Designing a nanobody against the anti-sigma F factor antagonist

The target, anti-sigma F factor antagonist from Eubacteriales: MKIECKKINRTLLVKLYGEIDHHYTEDIRDKIDREFNKQGCNNIILDFEDVGFMDSSGIGMIIGRYKIAQEKGGKACAFGLKDNAKRIFDMSGLNKLIACFQTKEEAINSI

The starting nanobody: QVQLVESGGGLVQPGRSLRLSCAASGYNVGFVEHAWYRQAPGKQRELVASITADGSTNYADSVKGRFTISRDNGKNTVYLQMNSLKPEDTAVYYCNVPDGPYWGQGTQVTVSS

The two are predicted to dock like this:
Amino acid sequence: MKIECKKINRTLLVKLYGEIDHHYTEDIRDKIDREFNKQGCNNIILDFEDVGFMDSSGIGMIIGRYKIAQEKGGKACAFGLKDNAKRIFDMSGLNKLIACFQTKEEAINSI
Amino acid sequence: QVQLVESGGGLVQPGRSLRLSCAASGYNVGFVEHAWYRQAPGKQRELVASITADGSTNYADSVKGRFTISRDNGKNTVYLQMNSLKPEDTAVYYCNVPDGPYWGQGTQVTVSS
């Protein structure tokens, strides 16, 4: 499990790799939240293009990042959700609150 | 919006029971792990119980056998049934998703003889 963060204006772009499960979410959450505050961002874009699997802990991680952006008056969105990850995202109901795009460009333009 | 609202606390005598409720909006509770936490005066917040999306539960040793976490997907609500309450259970109880950074007001539980 690997994570990379980049700042684009006031948006934190977070790229996730591999499988998102209970073993990794605490450290990933802490890094995202630290970078979000340090960089002075108010929006978050989650990149799932290289995520092969996600369980309910991943949904919780997404909810938490949505709330962080919301508290700053910003937005959260995602792109690149596929297969299992897309299915659990949609079944959780988050697809009605958090826009999910196919490409990075679409996600950036939505913010 | 995503929102979690705790309720059901109160003042009770030792040995009695309470059921706490955590009403969720903005997502479906059945697909998200939830946990109850508590914080007594002057102490750090501690995990009390958790329930995964597939229904697996975990409990702190201090409450095992006395507390039961559950959920009702139809009401989009997570519960904590607290039996055989002790003065040591006195705390503000919070509901959250495990990775959530923000805490609601909680619900006060006071157990006194």

The site is mostly helical, with the target's nonpolar Ile59, Ile63 and Met91, small Gly60 and Gly64, and charged Arg29 and Lys67. Numbering runs sequentially along each chain, without an antibody scheme, and residues are the nanobody's unless marked as the target's. All structures and outcomes are computed, and none is confirmed by experiment.

Each step edits the current lead, initially the starting nanobody, and edits carry forward only when the variant ranks higher.

1. Q: What comes of Asn28→Val + Asp99→Tyr? Asn28 in CDR1 hydrogen-bonds to target Met91 and Ser92, while Asp99 in CDR3 forms a salt bridge with target Arg29. A: The ranking is about level. Val28 keeps the backbone bond to target Ser92, and Tyr99 rests against target Glu26 and Arg29, perhaps offsetting the lost interactions.

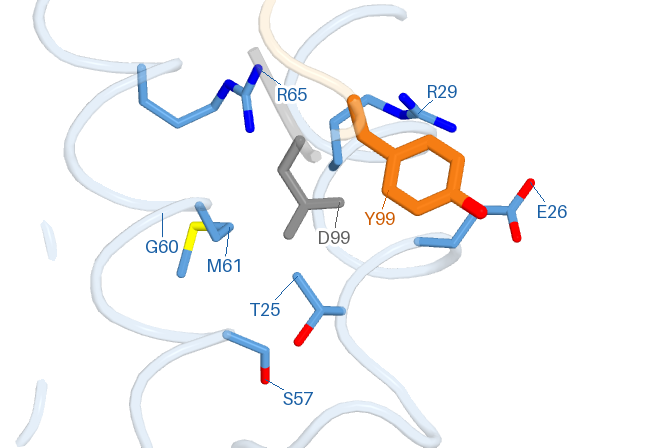
Asp99→Tyr near target Glu26 and Arg29, with the old side chain gray, the new one orange and target residues blue. The close-ups each come from a single predicted structure, whose polar contacts are dashed; the text goes by what most predictions agree on, which may be fewer bonds.

2. Q: How about Phe31→Leu + Val32→Phe + Tyr102→Ser? In CDR1, Phe31 touches target Met91 and Ser92, and Val32 target Ile59 and Ile63. Tyr102 in CDR3 meets target Lys67, Ile68 and Glu71. A: Predicted binding is weaker. No reliable placement emerges, possibly because three packing residues change together.

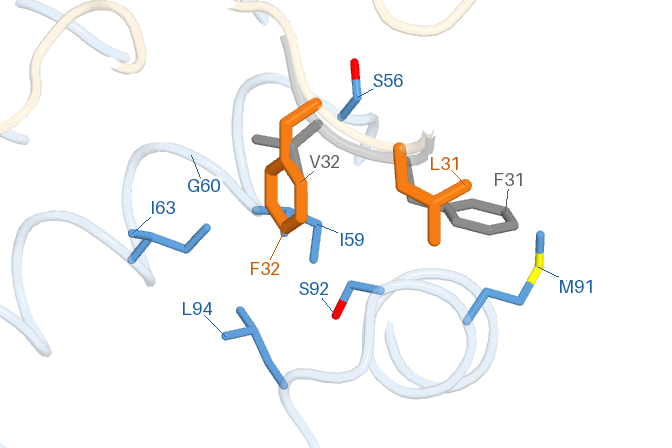
Phe31→Leu + Val32→Phe near target Ile59, Ile63 and Met91.

3. Q: What does Gly26→Trp + Tyr102→Gln do? Gly26 in CDR1 grazes target Gly93, Leu94 and Leu97, and Tyr102 lies against the target's Lys67 helix. A: The variant ranks lower. Its position is uncertain, though losing the ring at 102 may cost packing.

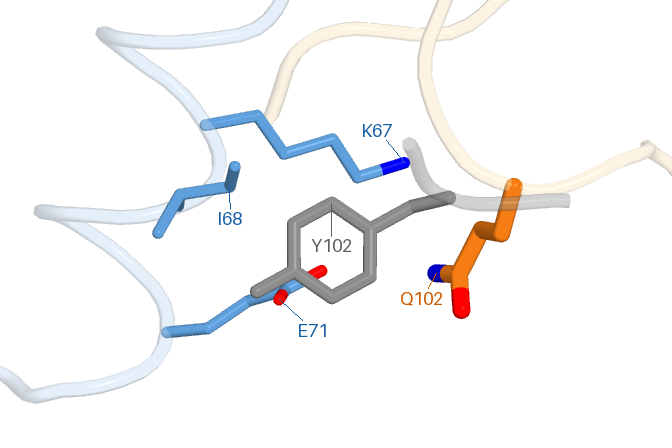
Tyr102→Gln beside target Lys67, Ile68 and Glu71.

4. Q: How does Pro101→Ile + Tyr102→Trp fare? Pro101 touches target Gly64 and Ile68, on the helix that Tyr102 also contacts. A: It ranks higher and becomes the current lead. Ile101 meets target Arg29, Trp102 covers target Ile63, Gly64 and Lys67, and Asp99 gains target Gly60. The broad indole may suit the helix surface that glycine leaves open.

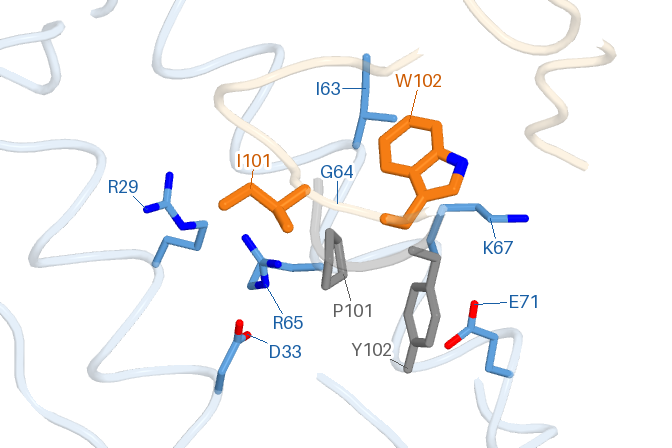
Pro101→Ile + Tyr102→Trp with target Arg29, Ile63, Gly64 and Lys67.

5. Q: What follows from Phe31→Asn + Val97→Tyr? Phe31 leans on target Met91 and Ser92, and CDR3's Val97 on target Gly60. A: Predicted binding is much weaker. The complex cannot be modelled confidently. Asparagine may sacrifice nonpolar contact, and tyrosine may crowd the helix.

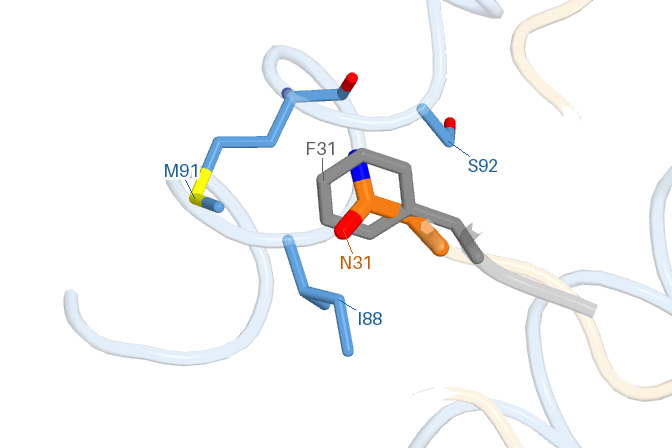
Phe31→Asn beside target Ile88, Met91 and Ser92.

6. Q: And Asn28→Lys + Phe31→Trp, where both old residues contact target Met91 and Ser92? A: This pair is inferior by the score. Trp31 additionally reaches target Ile88, while Lys28 keeps the backbone bond to target Ser92 but loses the bond to target Met91. That bond also vanishes in step 1 without net cost, so the contacts alone do not explain the drop.

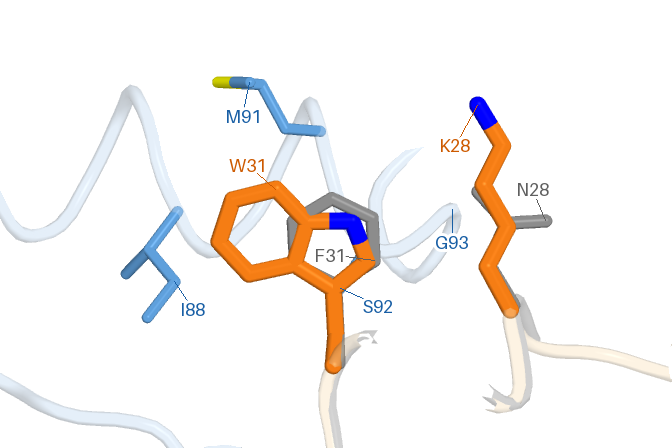
Asn28→Lys + Phe31→Trp near target Ile88, Met91 and Ser92.

7. Q: What happens with Asp99→Gln + Ile101→Trp? Asp99 now touches target Ser57 and Gly60 and bonds through its backbone to target Arg29, which Ile101 also contacts. A: Predicted binding is essentially unchanged. Both replacements keep the same packing partners, and Pro98 takes over the backbone bond, suggesting that the charge at 99 is dispensable.

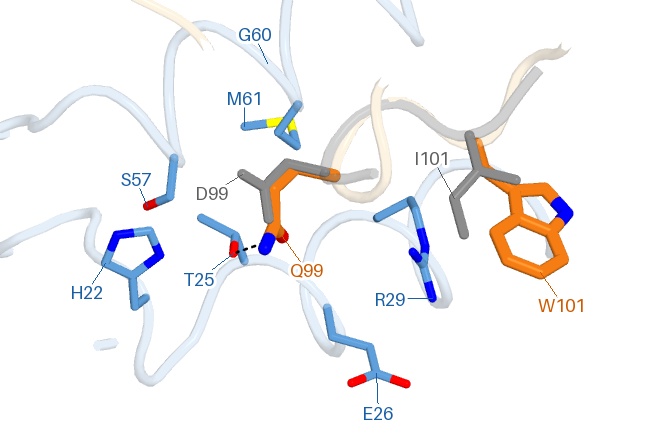
Asp99→Gln + Ile101→Trp with target Arg29, Ser57 and Gly60.

8. Q: Where does Gly26→Ala + Gly100→Lys land? Gly26 skims target Gly93 and Leu97, and the backbone of CDR3's Gly100 hydrogen-bonds to target Arg65. A: It ranks far lower. There is no dependable structure, but a long, positive lysine could fit poorly beside that arginine.

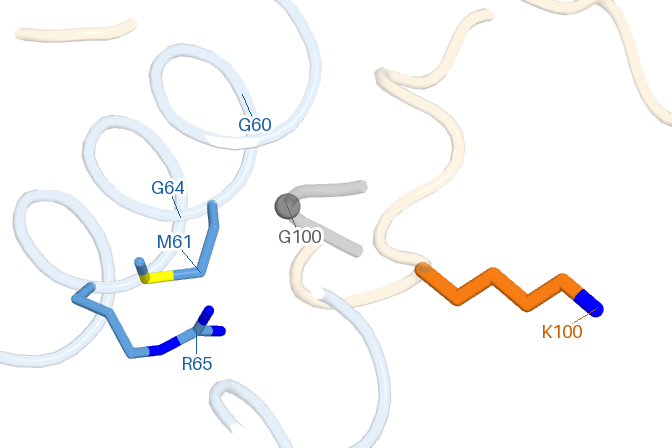
Gly100→Lys laid onto the earlier design's pose, near target Gly60, Gly64 and Arg65.

9. Q: What about Asn28→Ser + Asp99→Gly + Trp102→Tyr? Asn28 bonds to target Met91 and Ser92, Asp99 to target Arg29, and Trp102 covers target Ile63, Gly64 and Lys67. A: The trio is predicted to weaken binding greatly. The arrangement becomes uncertain, perhaps because all three side chains shrink.

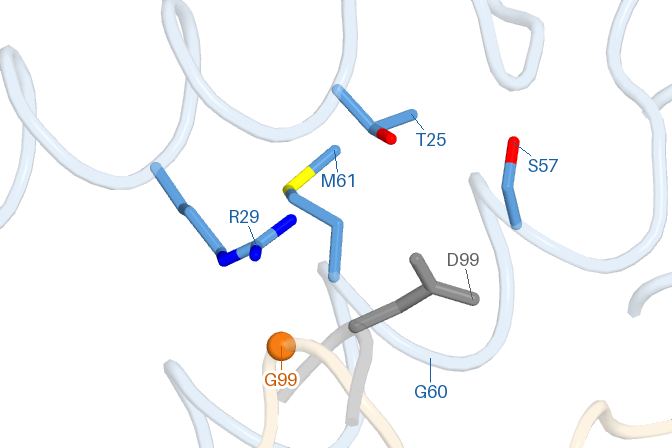
Asp99→Gly near target Arg29, Ser57 and Gly60.

10. Q: What is the effect of Phe31→Arg + Pro98→Leu? Phe31 sits on target Met91 and Ser92, while Pro98 in CDR3 only brushes target Arg29. A: Predicted binding is far weaker. With no trustworthy placement, plausible causes are a charge against methionine and a loop loosened by losing proline.

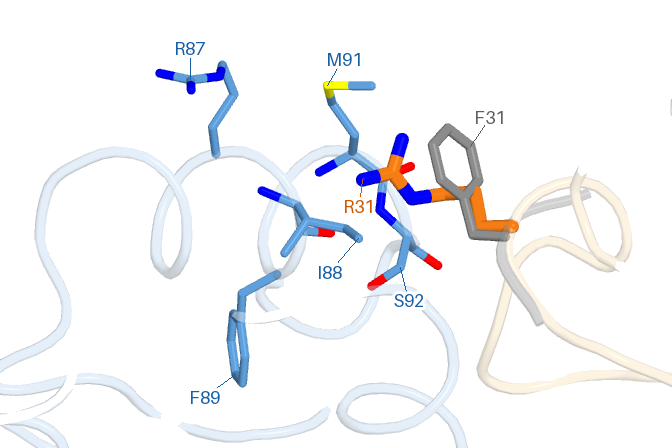
Phe31→Arg laid onto the earlier design's pose, near target Arg87, Met91 and Ser92.

11. Q: How does Ala53→Tyr + Gly100→Ala + Ile101→Asp compare? Ala53 in CDR2 hardly reaches target Ser56, Gly100 bonds to target Arg65, and Ile101 touches target Arg29. A: Superior by the score, it becomes the current lead. Tyr53 meets target Ser56, Ala100 trades its bond for packing against target Gly60 and Ile63, and Asp101 stays on target Arg29. Pro98 gains a backbone bond to that arginine, while framework Val2 leaves target Ile63. Alanine's methyl may fill a small gap, though no edit is isolated.

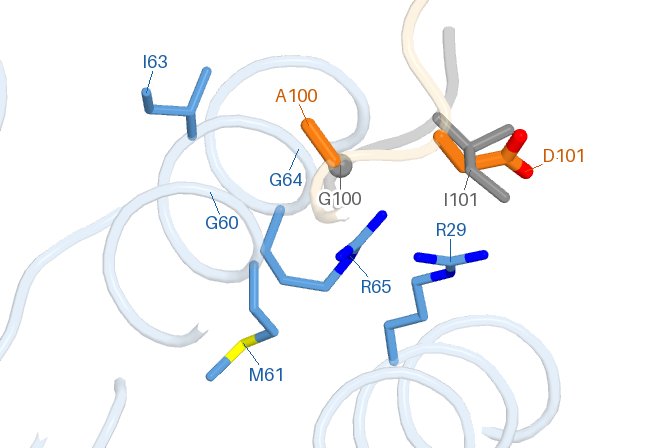
Gly100→Ala + Ile101→Asp with target Arg29, Gly60 and Ile63.

12. Q: What does Val32→Leu + Pro98→Lys bring? Val32 contacts target Ile59, and Pro98's backbone bonds to target Arg29. A: The design ranks much lower. The bond survives and Leu32 adds target Ile63, so the contacts offer no explanation. Crowding or an altered loop shape is possible.

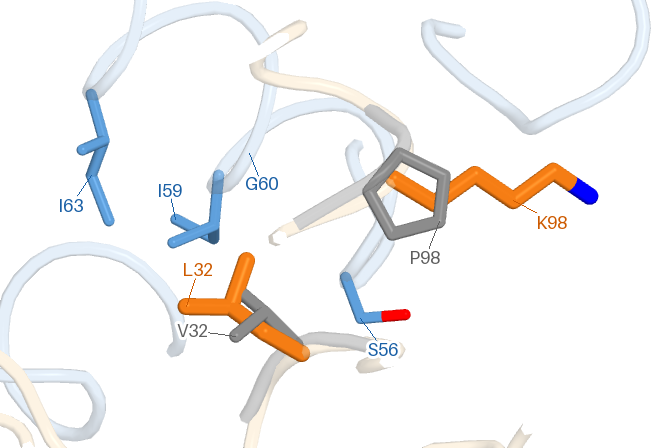
Val32→Leu + Pro98→Lys with target Ile59, Gly60 and Ile63.

13. Q: And Tyr27→Leu + Pro98→Ser? Tyr27 in CDR1 lies on target Ile63, and Pro98 bonds to target Arg29. A: These edits are predicted to weaken binding sharply. No clear binding mode appears, so the ring's packing, proline's rigidity or both may matter.

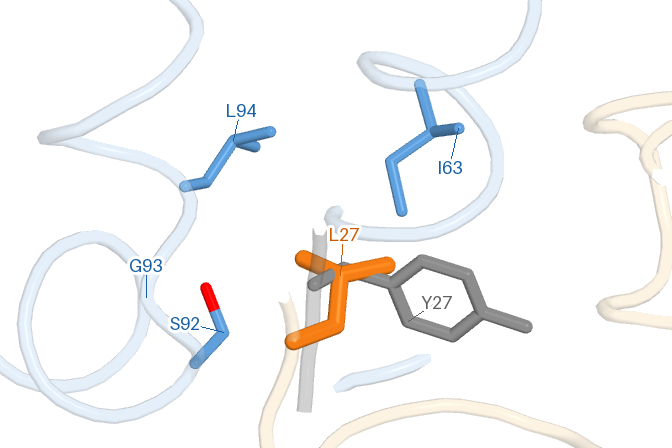
Tyr27→Leu near target Ile63, Ser92 and Leu94.

14. Q: What results from Gly26→Leu + Phe31→Gly + Asp99→Glu? Gly26 grazes target Gly93 and Leu97, Phe31 meets target Met91 and Ser92, and Asp99 contacts target Arg29, Ser57 and Gly60. A: The variant is far inferior by the score. Its contacts are unresolved, but removing the whole side chain at 31 probably costs packing.

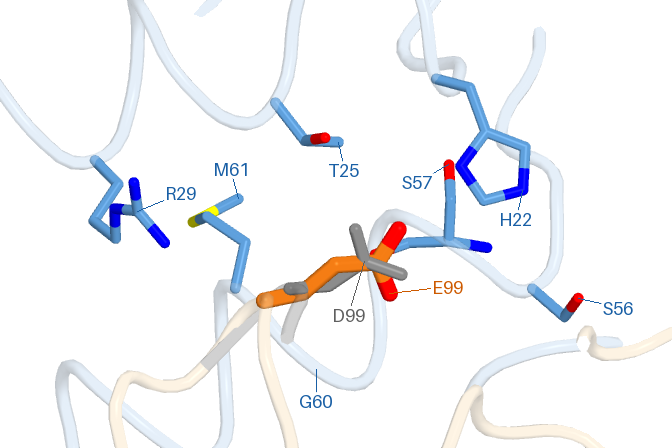
Asp99→Glu beside target Arg29, Ser57 and Gly60.

15. Q: How about Gly26→Ile + Tyr53→Phe? Gly26 lies just within reach of target Gly93 and Leu97, and Tyr53 touches target Ser56. A: Predicted binding is much weaker. Ile26 contacts target Lys96 and Leu97, and Phe53 stays on target Ser56. The cost may lie in losing glycine's backbone freedom or tyrosine's hydroxyl.

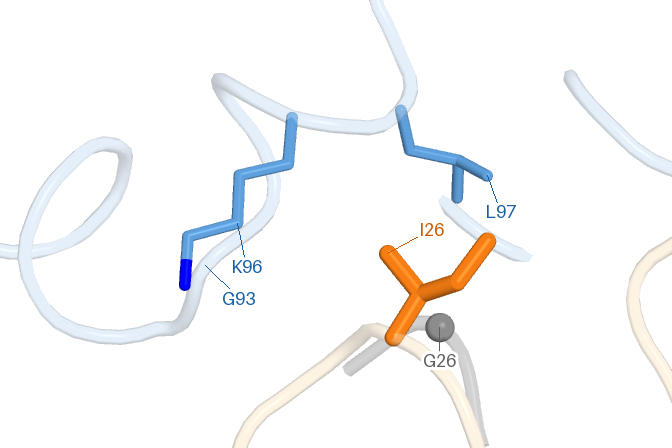
Gly26→Ile with target Gly93, Lys96 and Leu97.

16. Q: Where does Tyr27→Ile + Tyr53→Trp + Trp102→Glu rank? Tyr27 touches target Ile63, Tyr53 target Ser56, and Trp102 target Ile63 and Lys67. A: It ranks far lower. The nanobody finds no convincing position, perhaps because target Ile63 loses both aromatic partners.

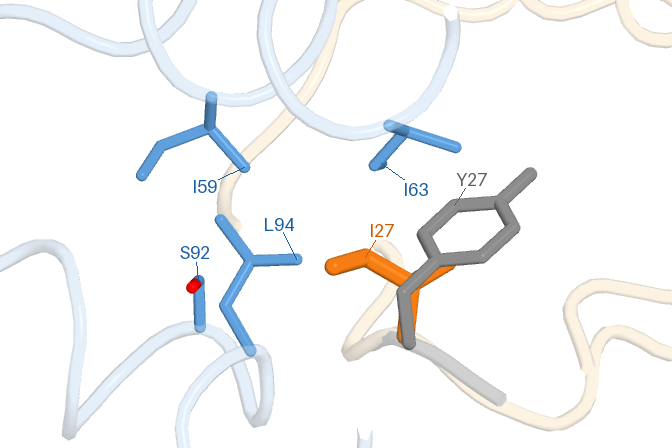
Tyr27→Ile near target Ile59, Ile63 and Leu94.

17. Q: What happens with Tyr53→Ser + Asp101→Ile? The old residues rest on target Ser56 and Arg29, respectively. A: Predicted binding is stronger, making this the current lead. Ser53 hydrogen-bonds to target Ser56, and Ile101 lies against target Arg29, which loses its bond to Pro98. A small hydroxyl may suit the serine, and isoleucine the arginine's carbon chain.

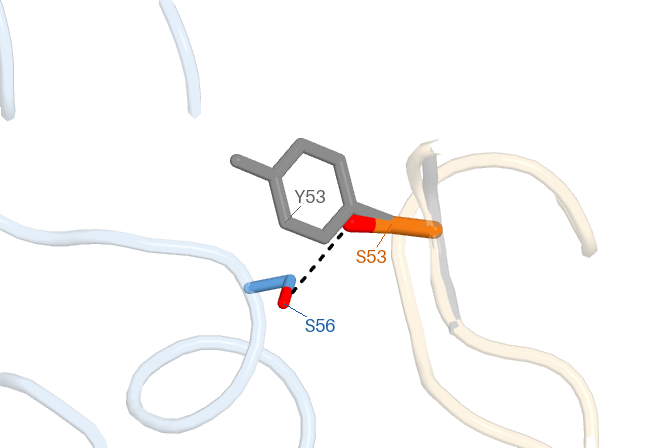
Tyr53→Ser beside target Ser56.

The best design is that of step 17, which ranks far higher than the start and carries Ala53→Ser + Gly100→Ala + Pro101→Ile + Tyr102→Trp. Its interface is confidently predicted.

Its sequence: QVQLVESGGGLVQPGRSLRLSCAASGYNVGFVEHAWYRQAPGKQRELVASITSDGSTNYADSVKGRFTISRDNGKNTVYLQMNSLKPEDTAVYYCNVPDAIWWGQGTQVTVSS

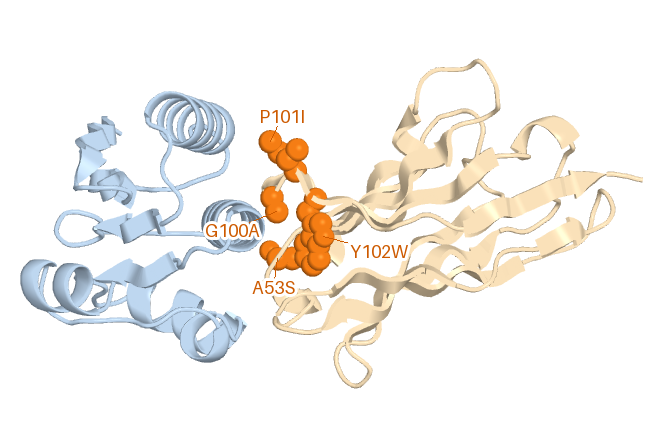
The final complex, with the target pale blue, the binder pale orange and side chains that differ from the start as orange spheres.

What does this target want from a binder? Edits always come in groups here, so preferences at single positions are inferences. The predictions favor nonpolar cover for target Ile63, supplied by aromatic Tyr27 and Trp102 and small Ala100. They also favor compact Val32 on target Ile59, with Phe31 and hydrogen-bonding Asn28 at target Met91 and Ser92.

Around this core, Ser53 offers a hydroxyl to target Ser56, and framework Gln1 and Val2 engage target Tyr66. Target Arg29 seems not to need an acidic partner: variants with tyrosine or glutamine at 99 hold their rank, and the best design has isoleucine at 101.

The predictions disfavor variants that replace Gly26, Tyr27, Phe31 or Pro98, enlarge Val32, put lysine at 100, or swap the ring at 102 for a polar side chain. Extra contact alone is a poor guide, since several variants with bulkier side chains reach new target residues and still rank lower.